The target is a secretion system C-terminal sorting domain-containing protein from Barnesiella sp. An22, possibly just one domain of it. Its site is a stretch of strands with an adjoining loop, approached here by an antibody Fv.

Target sequence: MLPKSNTEAATNVITVRTRRTDREIIVTGIDGNCRTTCYTLCGQVVFAGQVANDEPIALHNTAAGVYLLDLQNETQHYTCKIIL

Starting design: VH: QVQLQQSGPELVKPGASVKISCKASGYTYPGYYISWVKQRPGEGPEWIGRILPAYDYVSSTGKFKDKATLTADKSSNTAYIHLSSLTSEDSAVYFCARSYIGNPMDYWGQGTTLTVSS VL: DIQMTQSPASLSASVGEAVTITCRLSENVGNRLAWYQQKQGKSPQLLVYRASNLAEGVPSRFSGSGSGTQFSLKINSLQPEDFGTYYCQHYSIEPLTFGGGTKLEIK

The predicted pose of the binder on its target:
């Protein structure tokens, strides 16, 4: 099943998964590292850092709910909703 | 070219309601709020609240919870503020402005003047 | 709500002078502080974001500084087009409150 993405060319489709048991986010399809920020919908930052492809983002102390994930590097900018 | 085009000026009687629109164009990326800001003559701006249409999020200040209702129509890229039970205290210019999540308001509408006359 | 105290409330200065406007907040907002300029009859325009970053097209005579609870906007070598009203605003947590404003008049 192909994930939805802002690009299919060159097979760099960005996919975001959550592992709710571990409260982790995993991003694939990014070129190198991305500046990654996770927000509550009211704009509070719950995570900020540089994230590599397939590197788990630990959100162990983050309450269950809906969040907005923003990923940005020189060639990619991707925004999605995540549910923890 | 980002544009926020607001509906025209309104002259209404006390007790009435009004709906002001803000049509956004020139961007489609999710994560943009539309905020509403009130400014009475000679006073500073006052933040009313904002809507994040892509993710069905709405927030407003307690001061405006019974006065203002924020909505959006995603198909037309238009945000609305509905103001009810109008009094002379509601006479002001109302602005819409966009902001990406985590960022301030970088583009503003032209403003809509509301006059509530007795 | 985060209270914001902007000073001075009004300021008069000559072309070529430097001025500093301050914004003091009741709570720490990190660097989530913006400055706006508003000309009479117009919408506010963003000048500074993240406390010290100039928005696109803003002349280098403007500079922002500060973090946490105290911030400043400095205008070096005032120009005639700089008159108007300046507002700080935080965007750390809702509600996104504005300062009371500083009216800058050119002598």
């Amino acid at each position: 099943m192909l994930p939805k993405s802002n690009t299919e060319a060159a097979t760099n489709v960005i996919t975001v998964r959550t592992r709710r048991t571990d409260r982790e986010i995993i991003v694939t399809g990014i070129d190198g590292n991305c500046r990654t920020t996770c927000y509550t919908l009211c704009g509070q930052v719950v995570f900020a850092g540089q994230v590599a492809n397939d590197e788990p983002i630990a959100l162990h102390n983050t309450a269950a709910g809906v969040y907005l994930l923003d990923l940005q590097n020189e060639t990619q900018h991707y925004t999605c909703k995540i549910i923890l | 070219q980002v544009q926020l085009q607001q509906s025209g000026p309104e002259l209404v009687k006390p007790g009435a309601s009004v709906k002001i629109s803000c049509k956004a164009s020139g961007y489609t990326y999710p994560g943009y709020y539309i905020s509403w800001v009130k400014q009475r003559p000679g006073e500073g701006p006052e933040w009313i609240g904002r809507i994040l249409p892509a993710y069905d999020y709405v927030s407003s200040t307690g001061k405006f919870k019974d006065k203002a209702t924020l909505t959006a129509d995603k198909s037309s890229n238009t945000a609305y503020i509905h103001l009810s039970s109008l009094t002379s205290e509601d006479s002001a210019v109302y602005f819409c402005a966009r902001s990406y999540i985590g960022n301030p308001m970088d583009y503003w509408g032209q403003g809509t003047t509301l006059t509530v006359s007795s | 709500d985060i209270q914001m105290t902007q000073s001075p409330a009004s300021l008069s200065a000559s072309v070529g002078e430097a001025v500093t406007i301050t914004c003091r907040l009741s709570e720490n907002v990190g660097n989530r502080l913006a400055w706006y300029q508003q000309k009479q009859g117009k919408s506010p325009q963003l000048l500074v974001y993240r406390a010290s970053n100039l928005a696109e097209g803003v002349p280098s005579r403007f500079s922002g500084s500060g973090s946490g609870t105290q911030f400043s906007l400095k205008i070096n070598s005032l120009q005639p087009e700089d008159f108007g009203t300046y507002y700080c605003q935080h965007y750390s947590i809702e509600p996104l409150t504005f300062g009371g404003g500083t009216k800058l008049e050119i002598k």

Numbering is sequential along each chain. Antibody residues are always marked heavy or light, and unmarked residues belong to the target. At the start, heavy CDR-H1 and CDR-H3 reach strand residues including Tyr39, Leu68, Asp70, His77 and Thr79, while CDR-H2 meets the loop at Leu41 and Cys42. All structures and effects described here come from computation, not experiment. Each variant is compared with the parent, the best design so far.

What happens with heavy G31F + light Y91F? Heavy Gly31, in CDR-H1, only grazes Leu68, and light Tyr91, in CDR-L3, has no steady contact. Predicted affinity rises, and this variant becomes the parent. Heavy Phe31 lies against Leu68, Leu69, Asp70 and Thr79, while light Phe91 makes no lasting contact. The pose shifts, and heavy Tyr29 loses its backbone hydrogen bonds to His77 and Tyr78. The added ring plausibly covers exposed strand surface, but this pair cannot assign the credit.

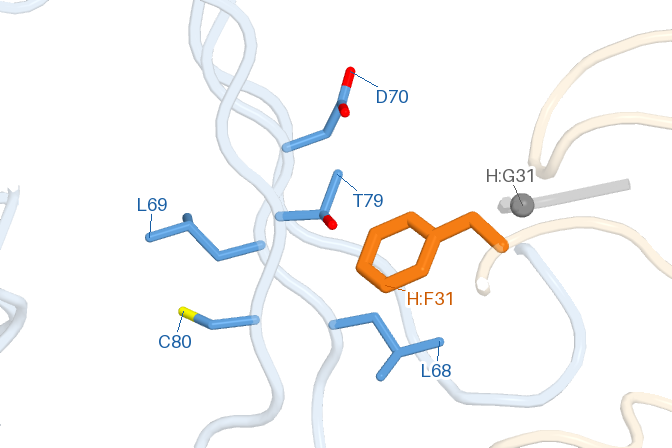
Heavy G31F near target Leu68, Asp70 and Thr79, with the old side chain gray, the new one orange and target residues blue. Throughout, dashed lines are the polar contacts of just the one model drawn; only those that persist from model to model count as bonds in the text.

How does heavy I101V fare, trimming a CDR-H3 side chain that touches Tyr39, Gly43 and Leu68? It is strongly disfavored by the calculation, which finds no reliable pose. Only a methyl group is lost, and there are no new contacts to explain so large an effect.

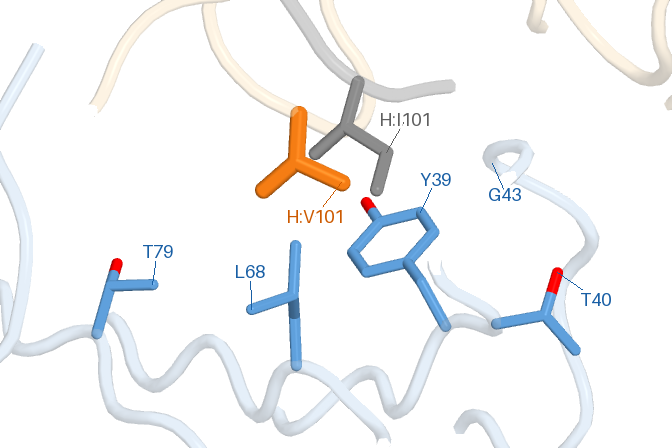
Heavy I101V beside target Tyr39, Gly43 and Leu68.

What of heavy P30E, at a CDR-H1 proline that just brushes Thr79? The modelled interface improves, and the edit is carried forward. Heavy Glu30 has no steady partner itself. Instead, heavy Tyr100 trades Asp70 for His77 and Thr79, light Tyr49 gains a hydrogen bond to the Met1 backbone, and heavy Tyr33 loses one to Gly43. Removing the rigid proline may let the loops settle differently.

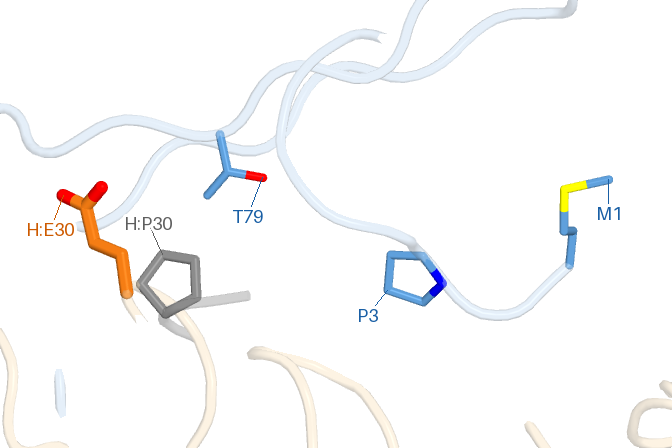
Heavy P30E with target Met1, Pro3 and Thr79.

Where does heavy Y55K lead, when this CDR-H2 tyrosine rests against Leu41, Leu68 and Lys81? Predicted affinity falls sharply, and the complex cannot be placed with confidence. Lysine probably covers the leucines poorly and brings a positive charge close to Lys81.

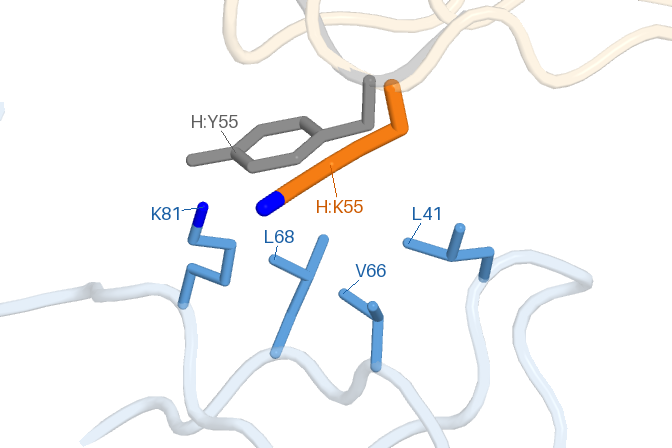
Heavy Y55K, overlaid on the parent's pose, near target Leu41, Leu68 and Lys81.

And heavy Y55F + I101F? Heavy Tyr55 has those same partners, and heavy Ile101 now touches Tyr39 and Leu68. Predicted affinity is about level, so the parent stays. Heavy Phe55 keeps its neighbors and adds Val66, suggesting that the hydroxyl is dispensable. Heavy Phe101 also reaches Leu69, Asp70 and Thr79, but heavy Phe31 loses Thr79 and heavy Tyr100 loses His77. Gains and losses may cancel, though the two edits cannot be separated.

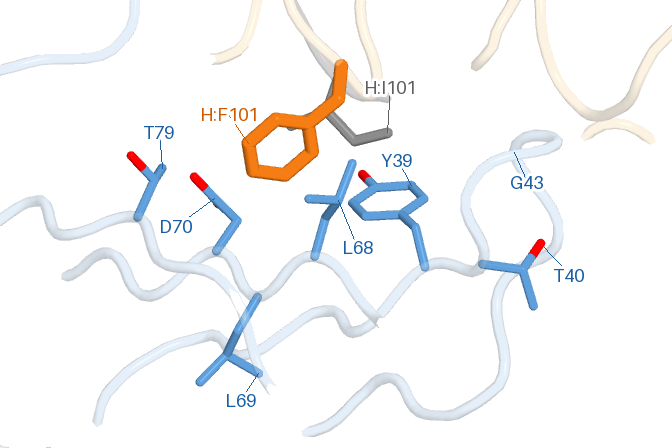
Heavy I101F among target Tyr39, Leu68, Asp70 and Thr79.

What follows from light R50Q, given that this CDR-L2 arginine sits near the like charge of Arg35? The calculation is essentially indifferent, and the edit is not kept. Light Gln50 finds no regular partner, so any repulsion removed seems to have been minor.

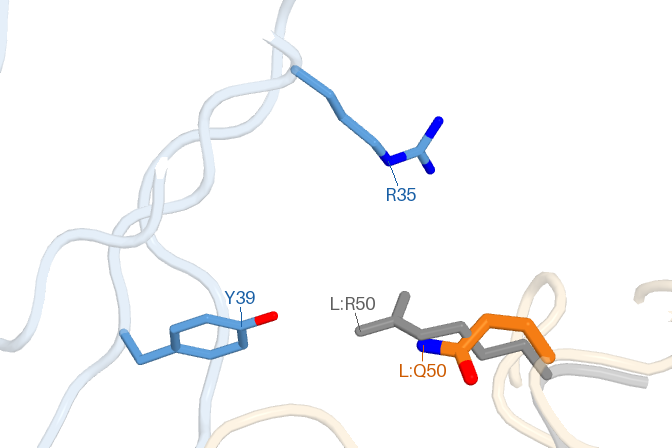
Light R50Q near target Arg35 and Tyr39.

What does heavy Y33I + light R32K do? Heavy Tyr33, in CDR-H1, hydrogen-bonds to the Leu41 backbone, and light Arg32, in CDR-L1, to Tyr39. The modelled interface deteriorates greatly. Neither replacement holds a contact, and the pose moves. Isoleucine has no side-chain donor and lysine has less reach than arginine, so either edit could be responsible.

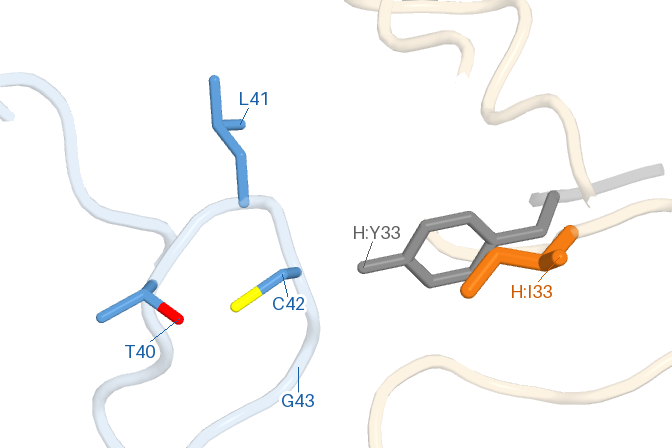
Heavy Y33I beside the target loop at Leu41, Cys42 and Gly43.

How about heavy Y57R, where a CDR-H2 ring covers Leu41 and Cys42? This is predicted to impair binding severely, and no trustworthy pose emerges. A flexible, charged side chain is probably a poor cover for these nonpolar residues.

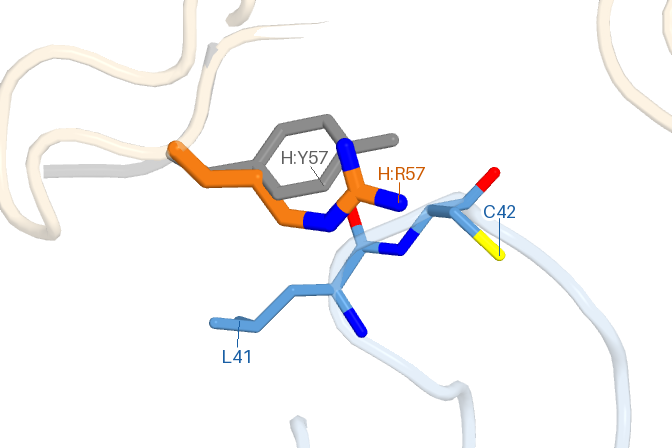
Heavy Y57R, laid onto the parent's pose, with target Leu41 and Cys42.

What comes of heavy F31W, enlarging the ring that now contacts Leu68, Thr79 and Cys80? Predicted affinity is far lower, and the model settles on no dependable arrangement. The larger indole may not fit the space that phenylalanine occupies.

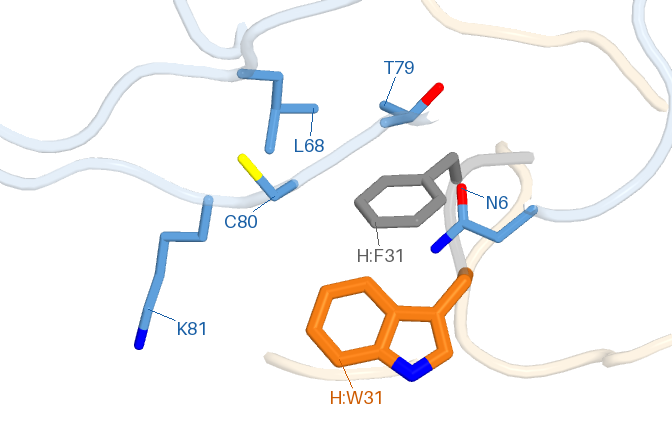
Heavy F31W, superimposed on the parent's pose, near target Leu68, Thr79 and Cys80.

What about light R32Y, replacing the arginine that hydrogen-bonds to Tyr39? The calculation favors it, making this the new parent. Light Tyr32 preserves that bond and also leans against Val45, while heavy Tyr33 regains its bond to the Gly43 backbone. Tyrosine seems to suit this spot by offering both a polar tip and a nonpolar face.

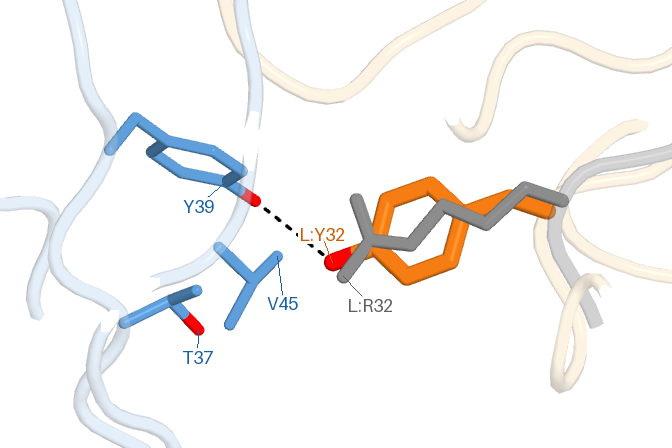
Light R32Y with target Thr37, Tyr39 and Val45.

How does heavy I101P behave in place of the isoleucine against Tyr39 and Leu68? Predicted affinity drops steeply, with no convincing pose. Proline removes a backbone NH and restricts the chain, which may distort CDR-H3.

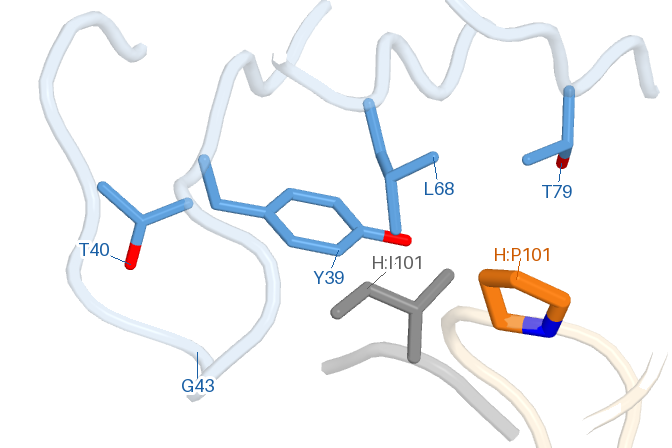
Heavy I101P near target Tyr39 and Leu68.

What does heavy I101V do in the current parent, where the isoleucine still touches Tyr39 and Leu68? This time predicted affinity is roughly unchanged, and the isoleucine stays. Heavy Val101 keeps both partners, although heavy Tyr33 loses its bond to Gly43. The parent has since acquired heavy P30E and light R32Y, which may steady the complex enough to tolerate a smaller side chain. An edit's effect can depend on its background.

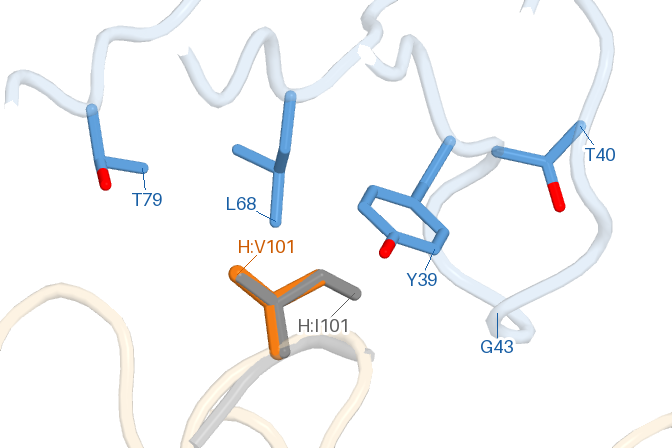
Heavy I101V with target Tyr39, Gly43 and Leu68.

What is the effect of heavy R50S, at a CDR-H2 arginine that hydrogen-bonds to the Cys42 backbone? The calculation disfavors it heavily. Heavy Ser50 makes no stable contact, the pose shifts, and heavy Tyr100 leaves His77 and Thr79 for Asp70. Serine is presumably too short to hold the target loop.

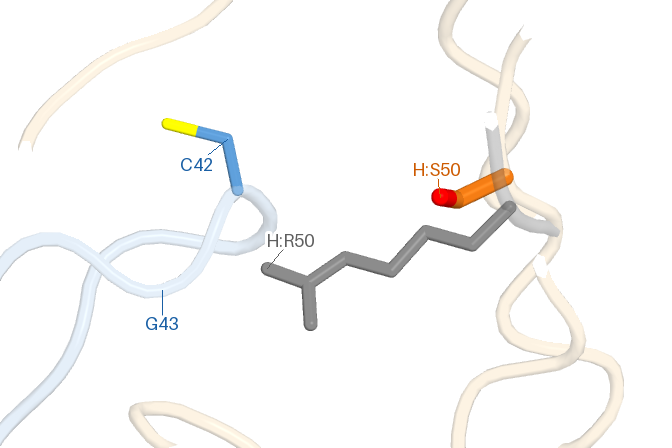
Heavy R50S near target Cys42 and Gly43.

And heavy Y100L, where the CDR-H3 tyrosine touches Pro3 and His77 and hydrogen-bonds to Thr79? Predicted affinity is lower. Heavy Leu100 meets Lys4 and Ser5 instead. Lacking the ring and hydroxyl, it apparently cannot bridge the target's N-terminus and the strand.

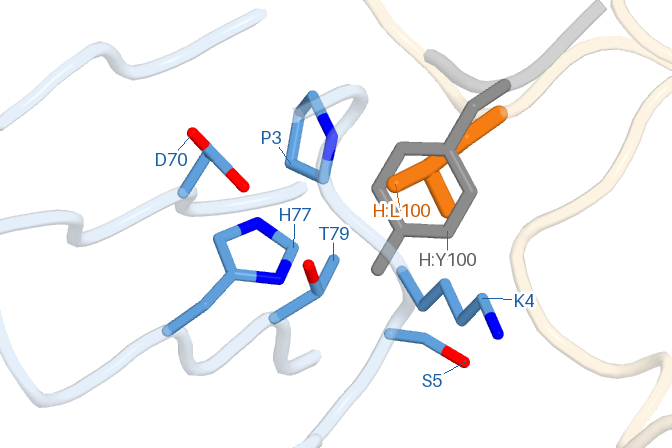
Heavy Y100L among target Pro3, Lys4, Ser5, His77 and Thr79.

What results from light Y49D, at a framework tyrosine that lies against Met1 and hydrogen-bonds to its backbone? The modelled interface deteriorates badly. Light Asp49 has no consistent contact, heavy Asp106 loses Leu2, and the bonds from light Tyr32 to Tyr39 and heavy Tyr33 to Gly43 disappear. A short, charged side chain likely cannot stand in for a ring against methionine.

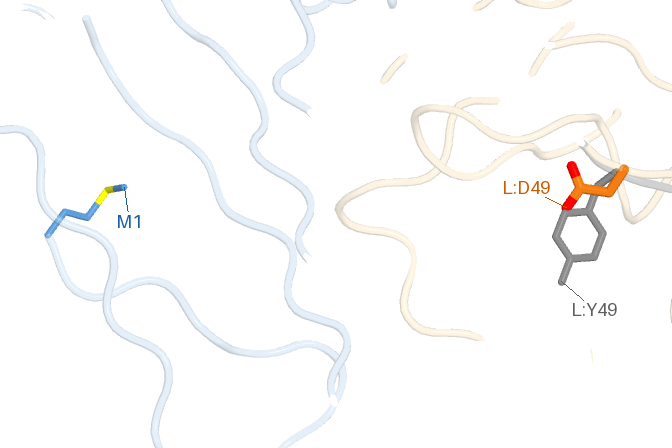
Light Y49D beside target Met1.

How does heavy Y33R turn out, given the tyrosine's hydrogen bonds to the backbone of Leu41 and Gly43? It is predicted to impair binding greatly. Heavy Arg33 keeps only the bond to Leu41. Earlier variants lose the Gly43 bond without such a penalty, so the ring's shape or the new charge near heavy Arg50 may matter more.

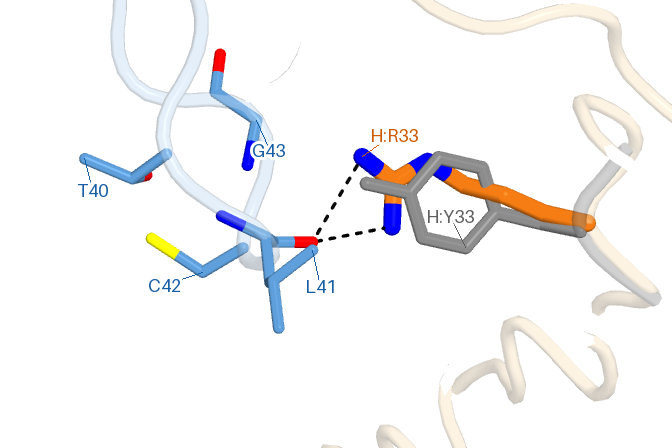
Heavy Y33R with target Leu41, Cys42 and Gly43.

What happens with heavy F31G, which restores glycine where the ring meets Leu68, Thr79 and Cys80? Predicted affinity falls a long way. Heavy Gly31 only skims Leu68 and Thr79, and contacts with Leu2, Pro3 and Tyr39 are lost elsewhere. This single edit shows that heavy Phe31 matters in the current parent, probably by filling space over the strands.

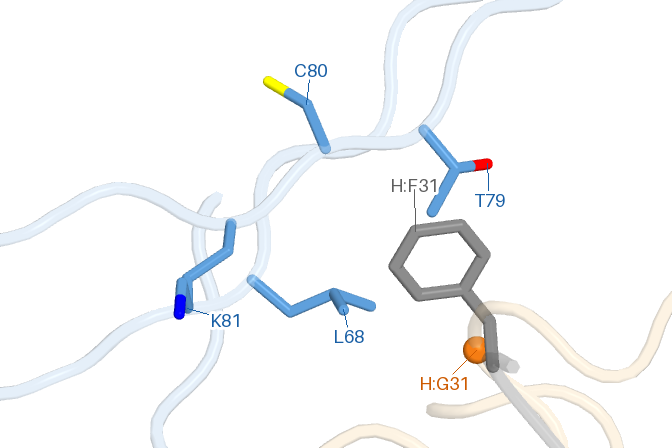
Heavy F31G near target Leu68, Thr79 and Cys80.

The best design overall carries heavy P30E + G31F and light R32Y + Y91F, the last never tested alone. Its predicted affinity is far higher than at the start, and its interface is modelled with confidence.

Final design: VH: QVQLQQSGPELVKPGASVKISCKASGYTYEFYYISWVKQRPGEGPEWIGRILPAYDYVSSTGKFKDKATLTADKSSNTAYIHLSSLTSEDSAVYFCARSYIGNPMDYWGQGTTLTVSS VL: DIQMTQSPASLSASVGEAVTITCRLSENVGNYLAWYQQKQGKSPQLLVYRASNLAEGVPSRFSGSGSGTQFSLKINSLQPEDFGTYYCQHFSIEPLTFGGGTKLEIK

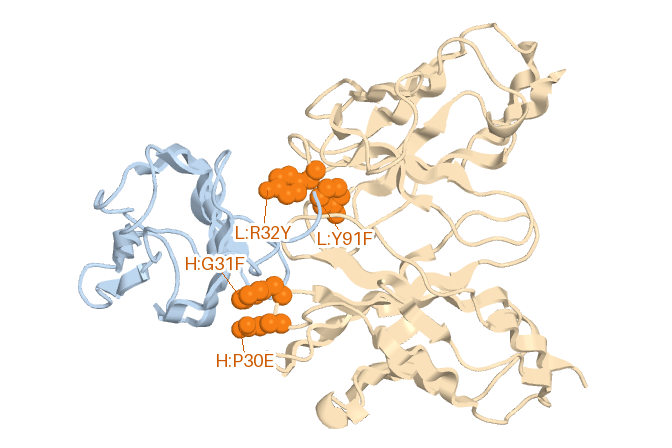
The whole final complex, with the target pale blue, the binder pale orange and side chains that differ from the start as orange spheres.

For this target, the predictions favor nonpolar cover around Leu68 and Leu41: phenylalanine at heavy 31, aromatic rings at heavy 55 and 57, and isoleucine at heavy 101, where valine or phenylalanine is tolerated in some settings. They favor heavy Tyr33 and heavy Arg50 for hydrogen bonds to the loop backbone from Leu41 to Gly43. Tyrosines that combine packing with a hydrogen bond are preferred at heavy 100 for His77 and Thr79, light 32 for Tyr39 and Val45, and light 49 for Met1. Glutamate is favored over proline at heavy 30, apparently indirectly, while light 50 accepts arginine or glutamine.

The calculations argue against charged replacements for the tyrosines at heavy 33, 55 and 57 or light 49. They also disfavor glycine or tryptophan at heavy 31, serine at heavy 50, leucine at heavy 100 and proline at heavy 101.